Design review of a minibinder against a bacterial pyridoxamine 5'-phosphate oxidase N-terminal domain-containing protein

Target sequence: MAGIAAEARSLVRLSTKGTLATLEAPSGAPYASLITLATEVDGSPIFLISTLARHTRNLVADPRAAILLDGTGLGGPGGGDPLQGARLTLSGRAERTDDPAARRRFLARQAQAAFYADFPDFSFWRLEIEAPISSAASAASSTYRRRTCWSRSRARRASWRLRTASSRTTRTMPPPSLSMRKSSAVWRLIRRHPLWLMSGLDPLGCDLVRGTEALRIDFRGRIHTPQDARKELVRLVDEARATLGSA

Starting binder sequence: MSEEERRLLAEAARRNERVILGDLKDFFGENAGDEDKREAAAVVSALALIIFLILYLESRRRR

Modelled complex:
């Protein structure tokens, strides 16, 4: 049964970017910026940012932050209402982290960052969530006119567990091609590679990525051992084979 | 399958194994047993590639 908590967990696992809100010093004025994301095993957002960026200086001065995850394009075409789709605000404090898991999961999710992750001005950060998860997905969409549009469809989004969740566009710059004269051919193959790659495993499922597209596969229940993960993946393969065979 | 495709699949499998092993250590700890750790990672990595291929083929067929 899908609920708001399940929808929020899915959006956290599916998001590859978000809007980071920080506070400018000394004014306290809000500042918003776009960041690429991954998540820890527990779902905490991970991001890689440069000391040269304004949001990084803001966080050093005041670690209070929020991240808006925008899922409005994840379920397919939105039609005429730009506010259709799940949204989630995560609030808390951002902290720099040297945890090898944050690096591993971020680079698995955002492979292009491998080129610059070791530059001296970049560091990994984690949002330590301090407020209850806030979801605009279940909020009534506000029509700005006299019409009211209430969207309760977020509760019915559980049916998209195996559907591709994707950004239609990648806005990442290509990696610099420092060492690769042949790299344009290899780079084109990588960018067109048909395979989904794993970007993380957690007790409730696994995350996959293909370029800027993301997919989440949920286990039937929480796994407790590495062998449970194996059993769940075997089951998922059997289900997929059955689906292809019946088609 | 071309030699390039075989190389890419092998790289993907090794990469997936590293990710899976790291995550298994993080939430099950180092006490999962040596056999469990290595075998589970290799099998999960291979099965994950099979799932990826199935989803990819299905995606192309539905076009």
């Amino acid at each position: 049964m899908a609920g708001i908590a399940a929808e929020a967990r899915s959006l956290v696992r599916l998001s590859t970017k978000g809007t980071l809100a920080t506070l400018e010093a000394p004014s306290g004025a809000p500042y918003a910026s776009l960041i690429t994301l991954a998540t820890e095993v527990d779902g905490s957002p991970i991001f890689l940012i440069s000391t040269l960026a304004r949001h990084t200086r803001n966080l050093v001065a005041d670690p209070r932050a929020a991240i808006l995850l925008d899922g409005t394009g994840l379920g397919g075409p939105g039609g005429g209402d730009p506010l259709q789709g799940a949204r989630l605000t995560l609030s808390g404090r951002a902290e720099r982290t040297d945890d090898p898991a944050a690096r591993r999961r971020f680079l698995a999710r955002q492979a292009q960052a491998a080129f610059y992750a070791d530059f001296p001005d970049f560091s990994f950060w984690r949002l330590e969530i301090e407020a209850p998860i806030s979801s605009a997905a279940s909020a009534a969409s506000s029509t700005y006119r006299r019409r009211t549009c209430w969207s309760r469809s977020r509760a019915r989004r559980a049916s998209w567990r195996l559907r591709t969740a994707s950004s239609r566009t990648t806005r990442t710059m290509p990696p610099p091609s420092l060492s690769m004269r042949k790299s344009s051919a290899v780079w084109r193959l990588i960018r067109r590679h048909p395979l989904w790659l794993m970007s993380g495993l957690d007790p409730l499922g696994c995350d996959l990525v293909r370029g800027t597209e993301a997919l989440r596969i949920d286990f039937r229940g929480r796994i407790h051992t590495p062998q449970d993960a194996r059993k769940e993946l075997v089951r998922l393969v059997d289900e997929a084979r059955a689906t292809l065979g019946s088609a | 399958m071309s030699e390039e495709e075989r190389r890419l699949l092998a790289e993907a499998a090794r990469r997936n194994e590293r990710v899976i092993l790291g995550d298994l250590k993080d939430f099950f700890g180092e006490n999962a047993g040596d056999e469990d750790k290595r075998e589970a990672a290799a099998v999960v990595s291979a099965l994950a590639l099979i799932i990826f291929l199935i989803l990819y083929l299905e995606s192309r067929r539905r076009r």

All structures here were computed rather than measured, as was every verdict on whether a mutation helped binding, hurt it or left it unchanged.

The first candidate combined D to V at position 23 with F to L at position 52, and the calculation strongly disfavored it. Binder D23 had formed salt bridges with target R104 and R105 and a hydrogen bond to the L201 backbone, none of which a valine side chain can make. Binder F52 had rested against target W196, L197, M198 and L208. The candidate could not be placed reliably, and the two mutations could not be judged separately.

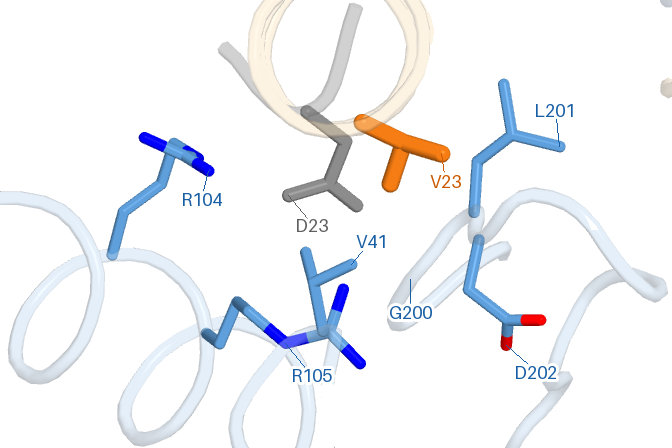
D to V at position 23, overlaid on the parent's pose near target R104, R105 and L201, with the old side chain gray, the new one orange and target residues blue. The close-ups each come from a single predicted structure, whose polar contacts are dashed; the text goes by what most predictions agree on, which may be fewer bonds.

F to M at position 27 came out ahead in the prediction. The methionine kept the phenylalanine's neighbors, target V41, L201, D202 and P203. The binder shifted, bringing its L9 against target W187 and I190. A flexible hydrophobic chain may have fitted this loop-lined site more easily than a rigid ring. This candidate became the parent.

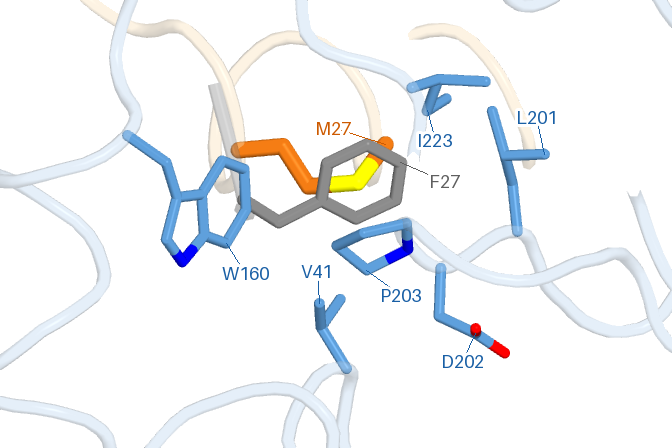
F to M at position 27, with the old binder overlaid on the new pose, beside target V41, L201, D202 and P203.

M to E at position 1, V to E at position 19 and D to F at position 23 together fell far behind in the prediction. Position 1 lost target W187, and the glutamate at 19 only grazed target R104 and A108, where valine had sat against A108 and S199. The phenylalanine lay along target R105 and M198 through L201, but gave up the aspartate's salt bridges and hydrogen bond. Nonpolar contact probably could not replace that charge pairing, though the other mutations may have contributed.

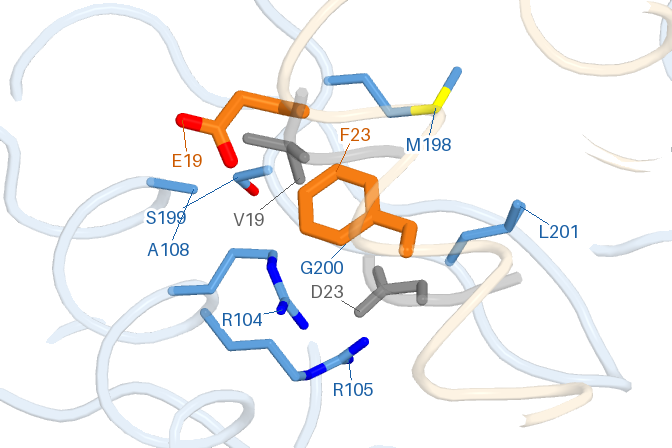
D to F at position 23 and V to E at position 19, near target R104, R105, A108 and L201.

The calculation disfavored L to Q at position 57. The leucine, late in the binder's second helix, had touched target L189 and L244, whereas the glutamine found no stable partner. The pose moved, and the binder's N-terminal end lost target W187 and R191. A polar amide seemed a poor match for two leucines.

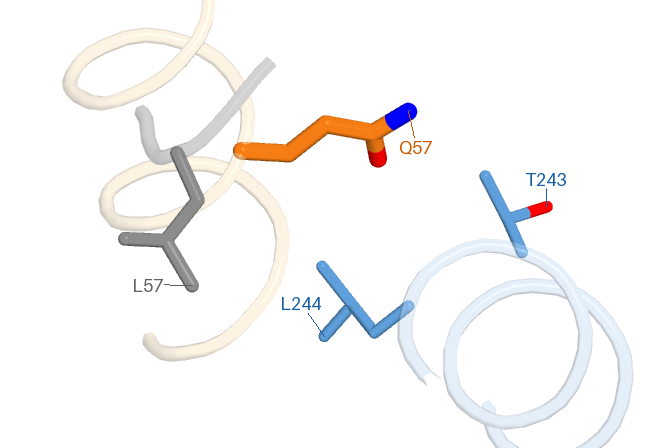
L to Q at position 57, with the old binder overlaid on the new pose, near target T243 and L244.

A candidate with D to T at position 26 and F to Q at position 52 was favored by the calculation. Position 26 traded a salt bridge with target R104 for contact with V41. Position 52 left a hydrophobic cluster of target W196, L208, L215 and I217 to lie against L195 and hydrogen-bond to the W196 backbone. That bond may have helped set the shifted pose, in which binder D36 paired with target R230. Neither mutation could take sole credit, and both passed into the new parent.

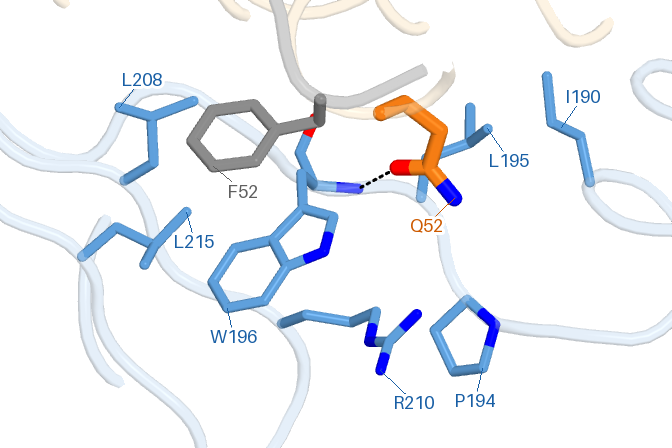
F to Q at position 52, near target L195, W196, L208 and L215.

L to Q at position 47, I to L at position 54 and L to A at position 55 jointly came out ahead in the prediction. Leucine 47 had contacted target M198, L236 and V237. The glutamine kept V237 and added hydrogen bonds to R241 and the P175 backbone, so its polar tip had partners. Position 54 kept target A240 and exchanged T243 and L244 for I217, while the smaller alanine at 55 still reached target W196. The new bonds plausibly helped, although the pose also moved and the D36 salt bridge was lost. All three mutations were carried forward as the parent.

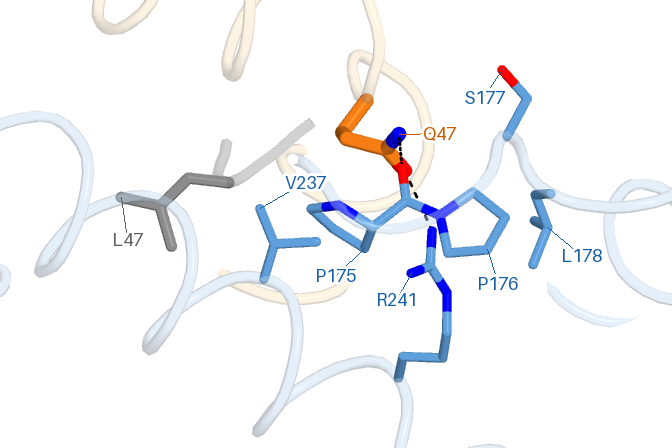
L to Q at position 47, with the old binder overlaid on the new pose, near target P175, V237 and R241.

Pairing A to N at position 13 with E to D at position 58 was heavily disfavored by the calculation. Position 13 had no lasting target contact in either form. Binder E58 had lain against the target strand at L215 and I217, but aspartate only brushed L215 and R216. Since the charge was unchanged, lost reach was a likely cause, though asparagine is also less suited to a helix than alanine.

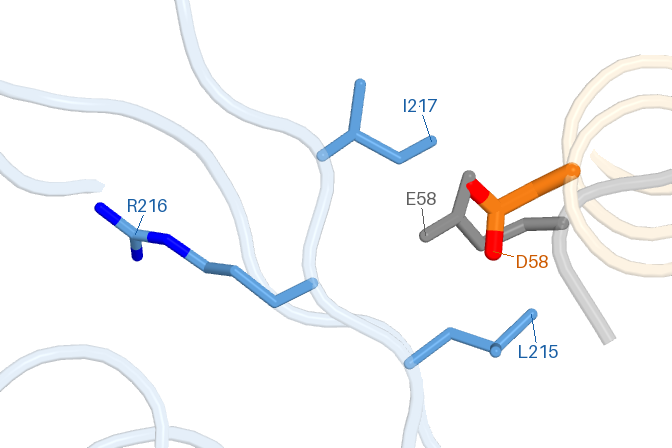
E to D at position 58, beside target L215, R216 and I217.

The prediction put F to D at position 28, D to Y at position 36 and L to M at position 57 far behind the parent. Binder F28 had covered the target stretch from I223 to P226, and aspartate lost all of it. The tyrosine at 36 kept target P226 but lost the hydrogen bond to Q227. Methionine 57 preserved the leucine's contacts with target A240 and T243, which made the other two mutations the likelier causes.

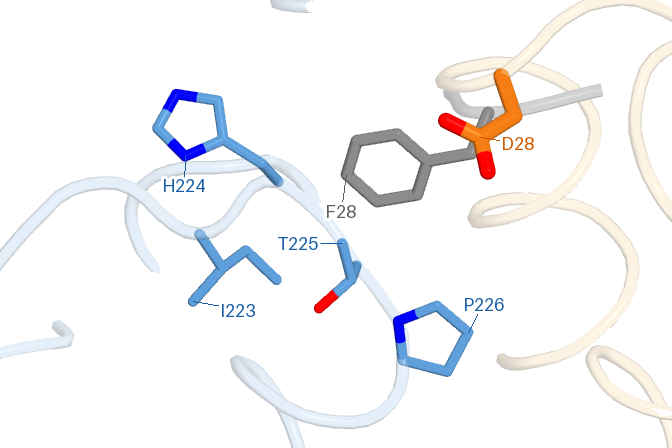
F to D at position 28, beside target I223, H224, T225 and P226.

A to Y at position 32, together with E to D at position 58, was disfavored by a wide margin in the calculation. Position 32, in the loop between the binder's helices, went from no regular contact to a glancing one with target P226. The aspartate at 58 lost target L215 and I217 altogether, again suggesting that it was too short.

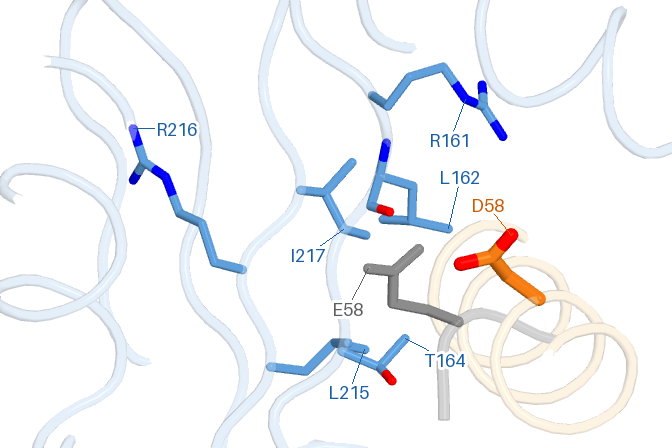
E to D at position 58, near target L215, R216 and I217.

V to D at position 43 with V to I at position 44 came out behind in the prediction. Binder V43 had sat against L233 and V234 on a target helix, and the aspartate left them for a salt bridge with R230. Isoleucine 44 kept target M198 and L233 and added A229 and R230. The new contacts apparently did not make up for the lost hydrophobic fit and a pose change that broke the hydrogen bonds from binder V19 and T26 to target R104.

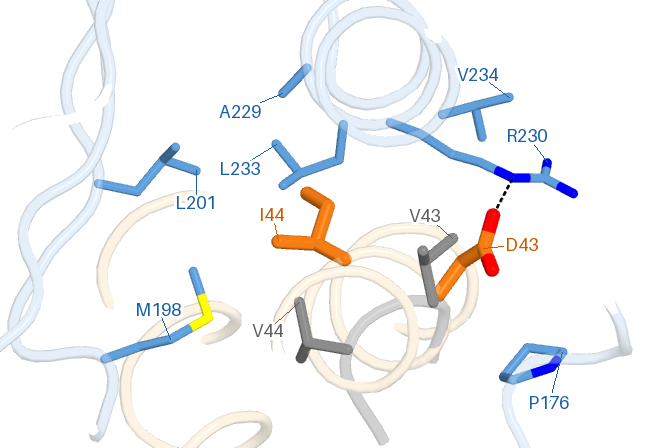
V to D at position 43 and V to I at position 44, near target M198, R230, L233 and V234.

The calculation strongly disfavored Q to N at position 52. In this parent, the glutamine touched target I190, L195 and W196 and hydrogen-bonded to the W196 backbone. Asparagine held none of these contacts. It carries the same amide on a chain one carbon shorter, so this single mutation pointed to reach as the requirement.

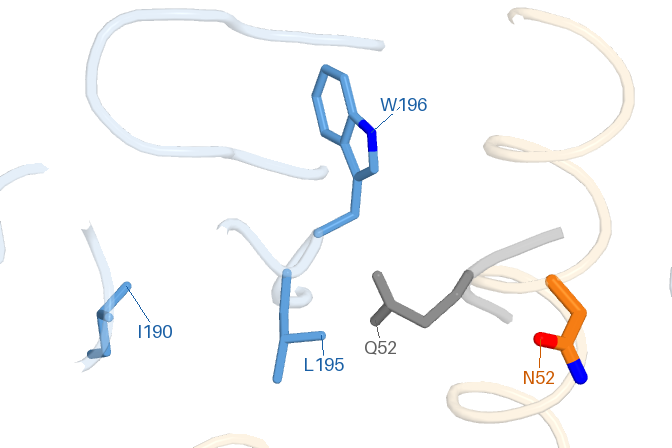
Q to N at position 52, near target I190, L195 and W196.

L to G at position 54 also trailed far behind in the prediction. The leucine had spanned target I217 and A240, and glycine touched neither. The binder shifted, and its L49 lost target S183 and V186. Glycine probably both emptied a hydrophobic site and loosened the second helix.

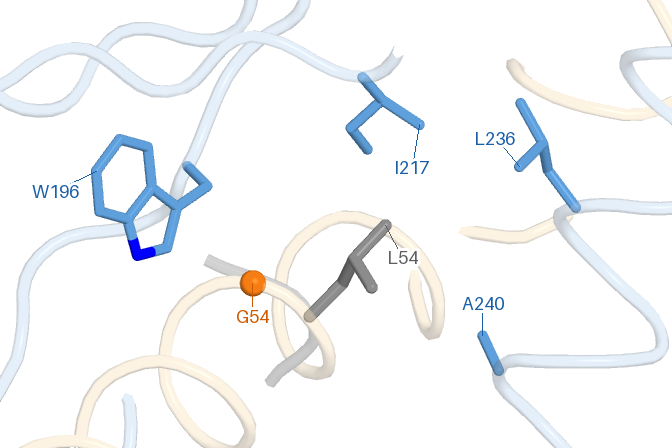
L to G at position 54, near target W196, I217, L236 and A240.

Combining L to Q at position 8 with V to D at position 43 left the candidate far behind in the prediction. Position 8 was marginal before and after, skimming target L195. The aspartate at 43 gave up target L233 and V234 for a faint contact with P176, making it the more plausible source of the loss.

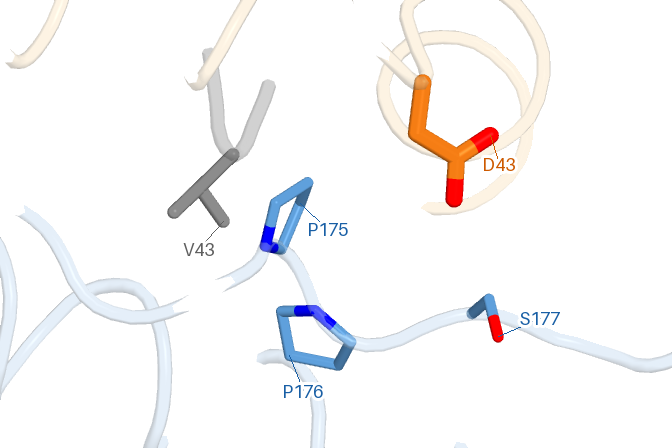
V to D at position 43, with the old binder overlaid on the new pose, near target P175, P176 and S177.

R to K at position 6 with V to D at position 43 was sharply disfavored by the calculation. Neither residue at position 6 engaged the target steadily. The aspartate formed a salt bridge with target R230 but again lost L233 and V234. Its recurrence with different companion mutations suggested that the site needed a nonpolar side chain, even with an arginine in reach.

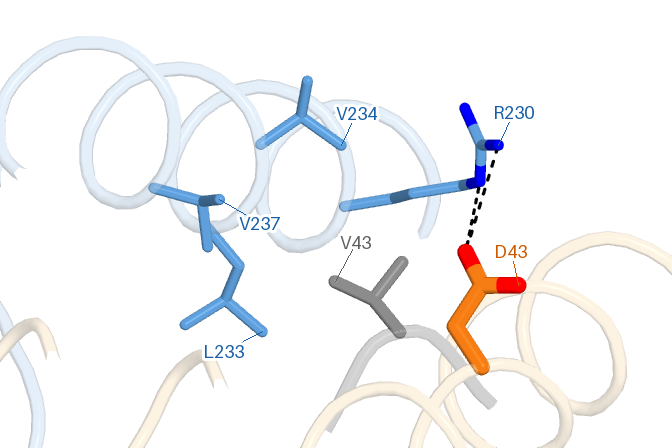
V to D at position 43, near target R230, L233 and V234.

A candidate carrying R to H at position 15, A to Y at position 32 and A to G at position 46 came out far behind in the prediction. Binder R15 had hydrogen-bonded to the backbones of target A108 and M198, and the shorter histidine kept the M198 bond but lost A108. Tyrosine 32 gained target T225 and P226, while glycine 46 lost a slight contact with S177 and may have weakened its helix. The blame could not be divided among them.

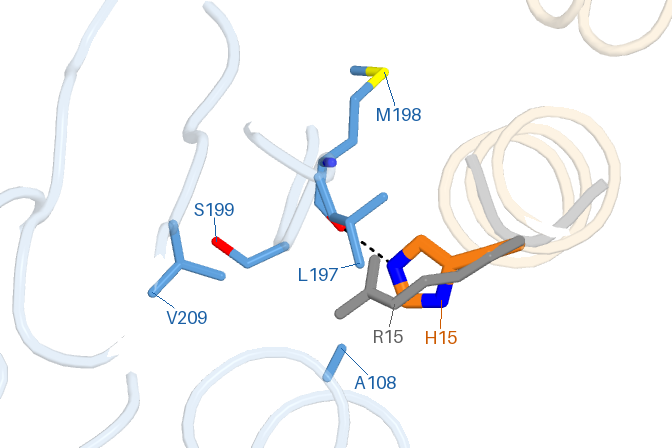
R to H at position 15, near target A108, L197 and M198.

The calculation heavily disfavored the combination of V to I at position 44, E to D at position 58 and S to Y at position 59. The isoleucine again added target A229 and R230, but binder A40 lost those same residues, so the extra bulk may simply have displaced a neighbor. Position 58 lost target L215 and I217, and position 59 lost L215, loosening the helix end from that strand.

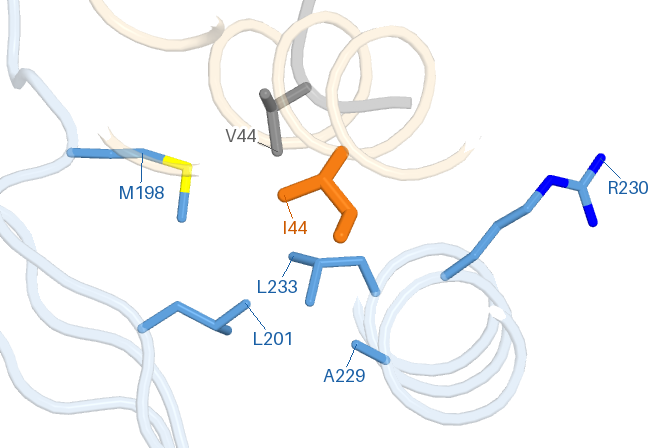
V to I at position 44, near target M198, A229, R230 and L233.

D to E at position 36 with E to Q at position 39 finished far behind in the prediction. The longer side chain at 36 kept target P226 but lost the hydrogen bond to Q227. Position 39 moved from a light touch on target R230 to contact with Q227. The pose shifted, and binder R15 lost its bond to the target M198 backbone. The local changes alone did not clearly explain so large a drop.

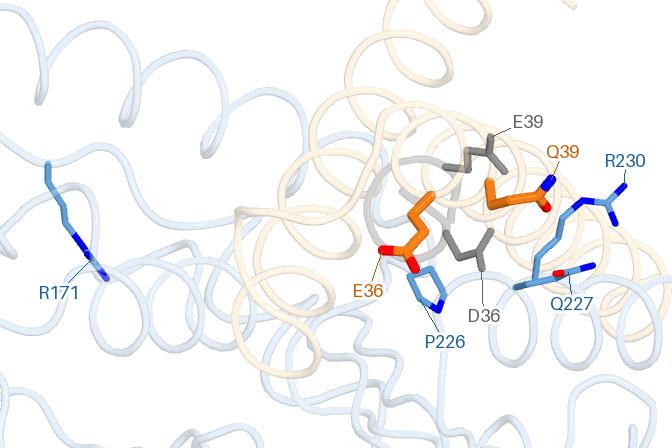
D to E at position 36 and E to Q at position 39, near target P226, Q227 and R230.

The best design overall was the parent carrying T26, M27, Q47, Q52, L54 and A55. It came out far ahead of the start in the prediction, with a confidently modelled interface.

Final binder sequence: MSEEERRLLAEAARRNERVILGDLKTMFGENAGDEDKREAAAVVSAQALIIQLLAYLESRRRR

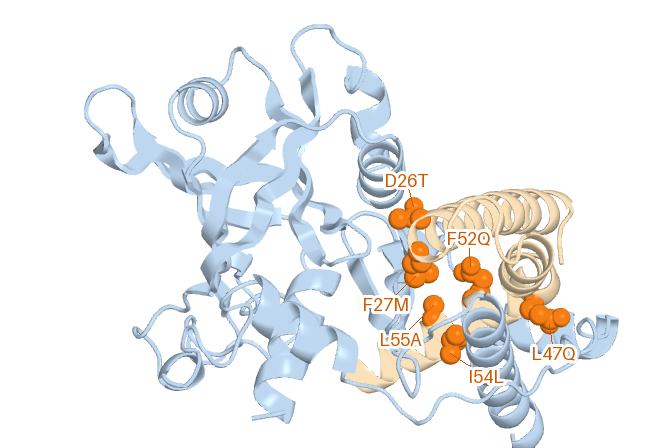
The final complex, with the target pale blue, the binder pale orange and side chains that differ from the start as orange spheres.

On the binder's first helix, the predictions favored an aspartate at 23 facing target R104 and R105, an arginine at 15 reaching the target A108 and M198 backbones, a flexible methionine at 27 by target L201 and P203, and a phenylalanine at 28 over target I223 to P226. On the second helix, they favored hydrophobic side chains at 43 against target L233 and V234, at 54 between target I217 and A240, and at 57 by target A240 and T243. Polar residues there suited sites where their length matched a partner: glutamine 47 to target P175 and R241, glutamine 52 to the target W196 backbone, aspartate 36 to target Q227, and glutamate 58 along target L215 and I217.

The predictions argued against shortening the side chains at 52 and 58, replacing the acid at 23 with a hydrophobic residue, putting an acid at 28 or 43 or an amide at 57, and using glycine at 54. The evidence was firmest at 27, 52, 54 and 57, where single mutations were tested, while the other preferences were inferred from mutations made in combination.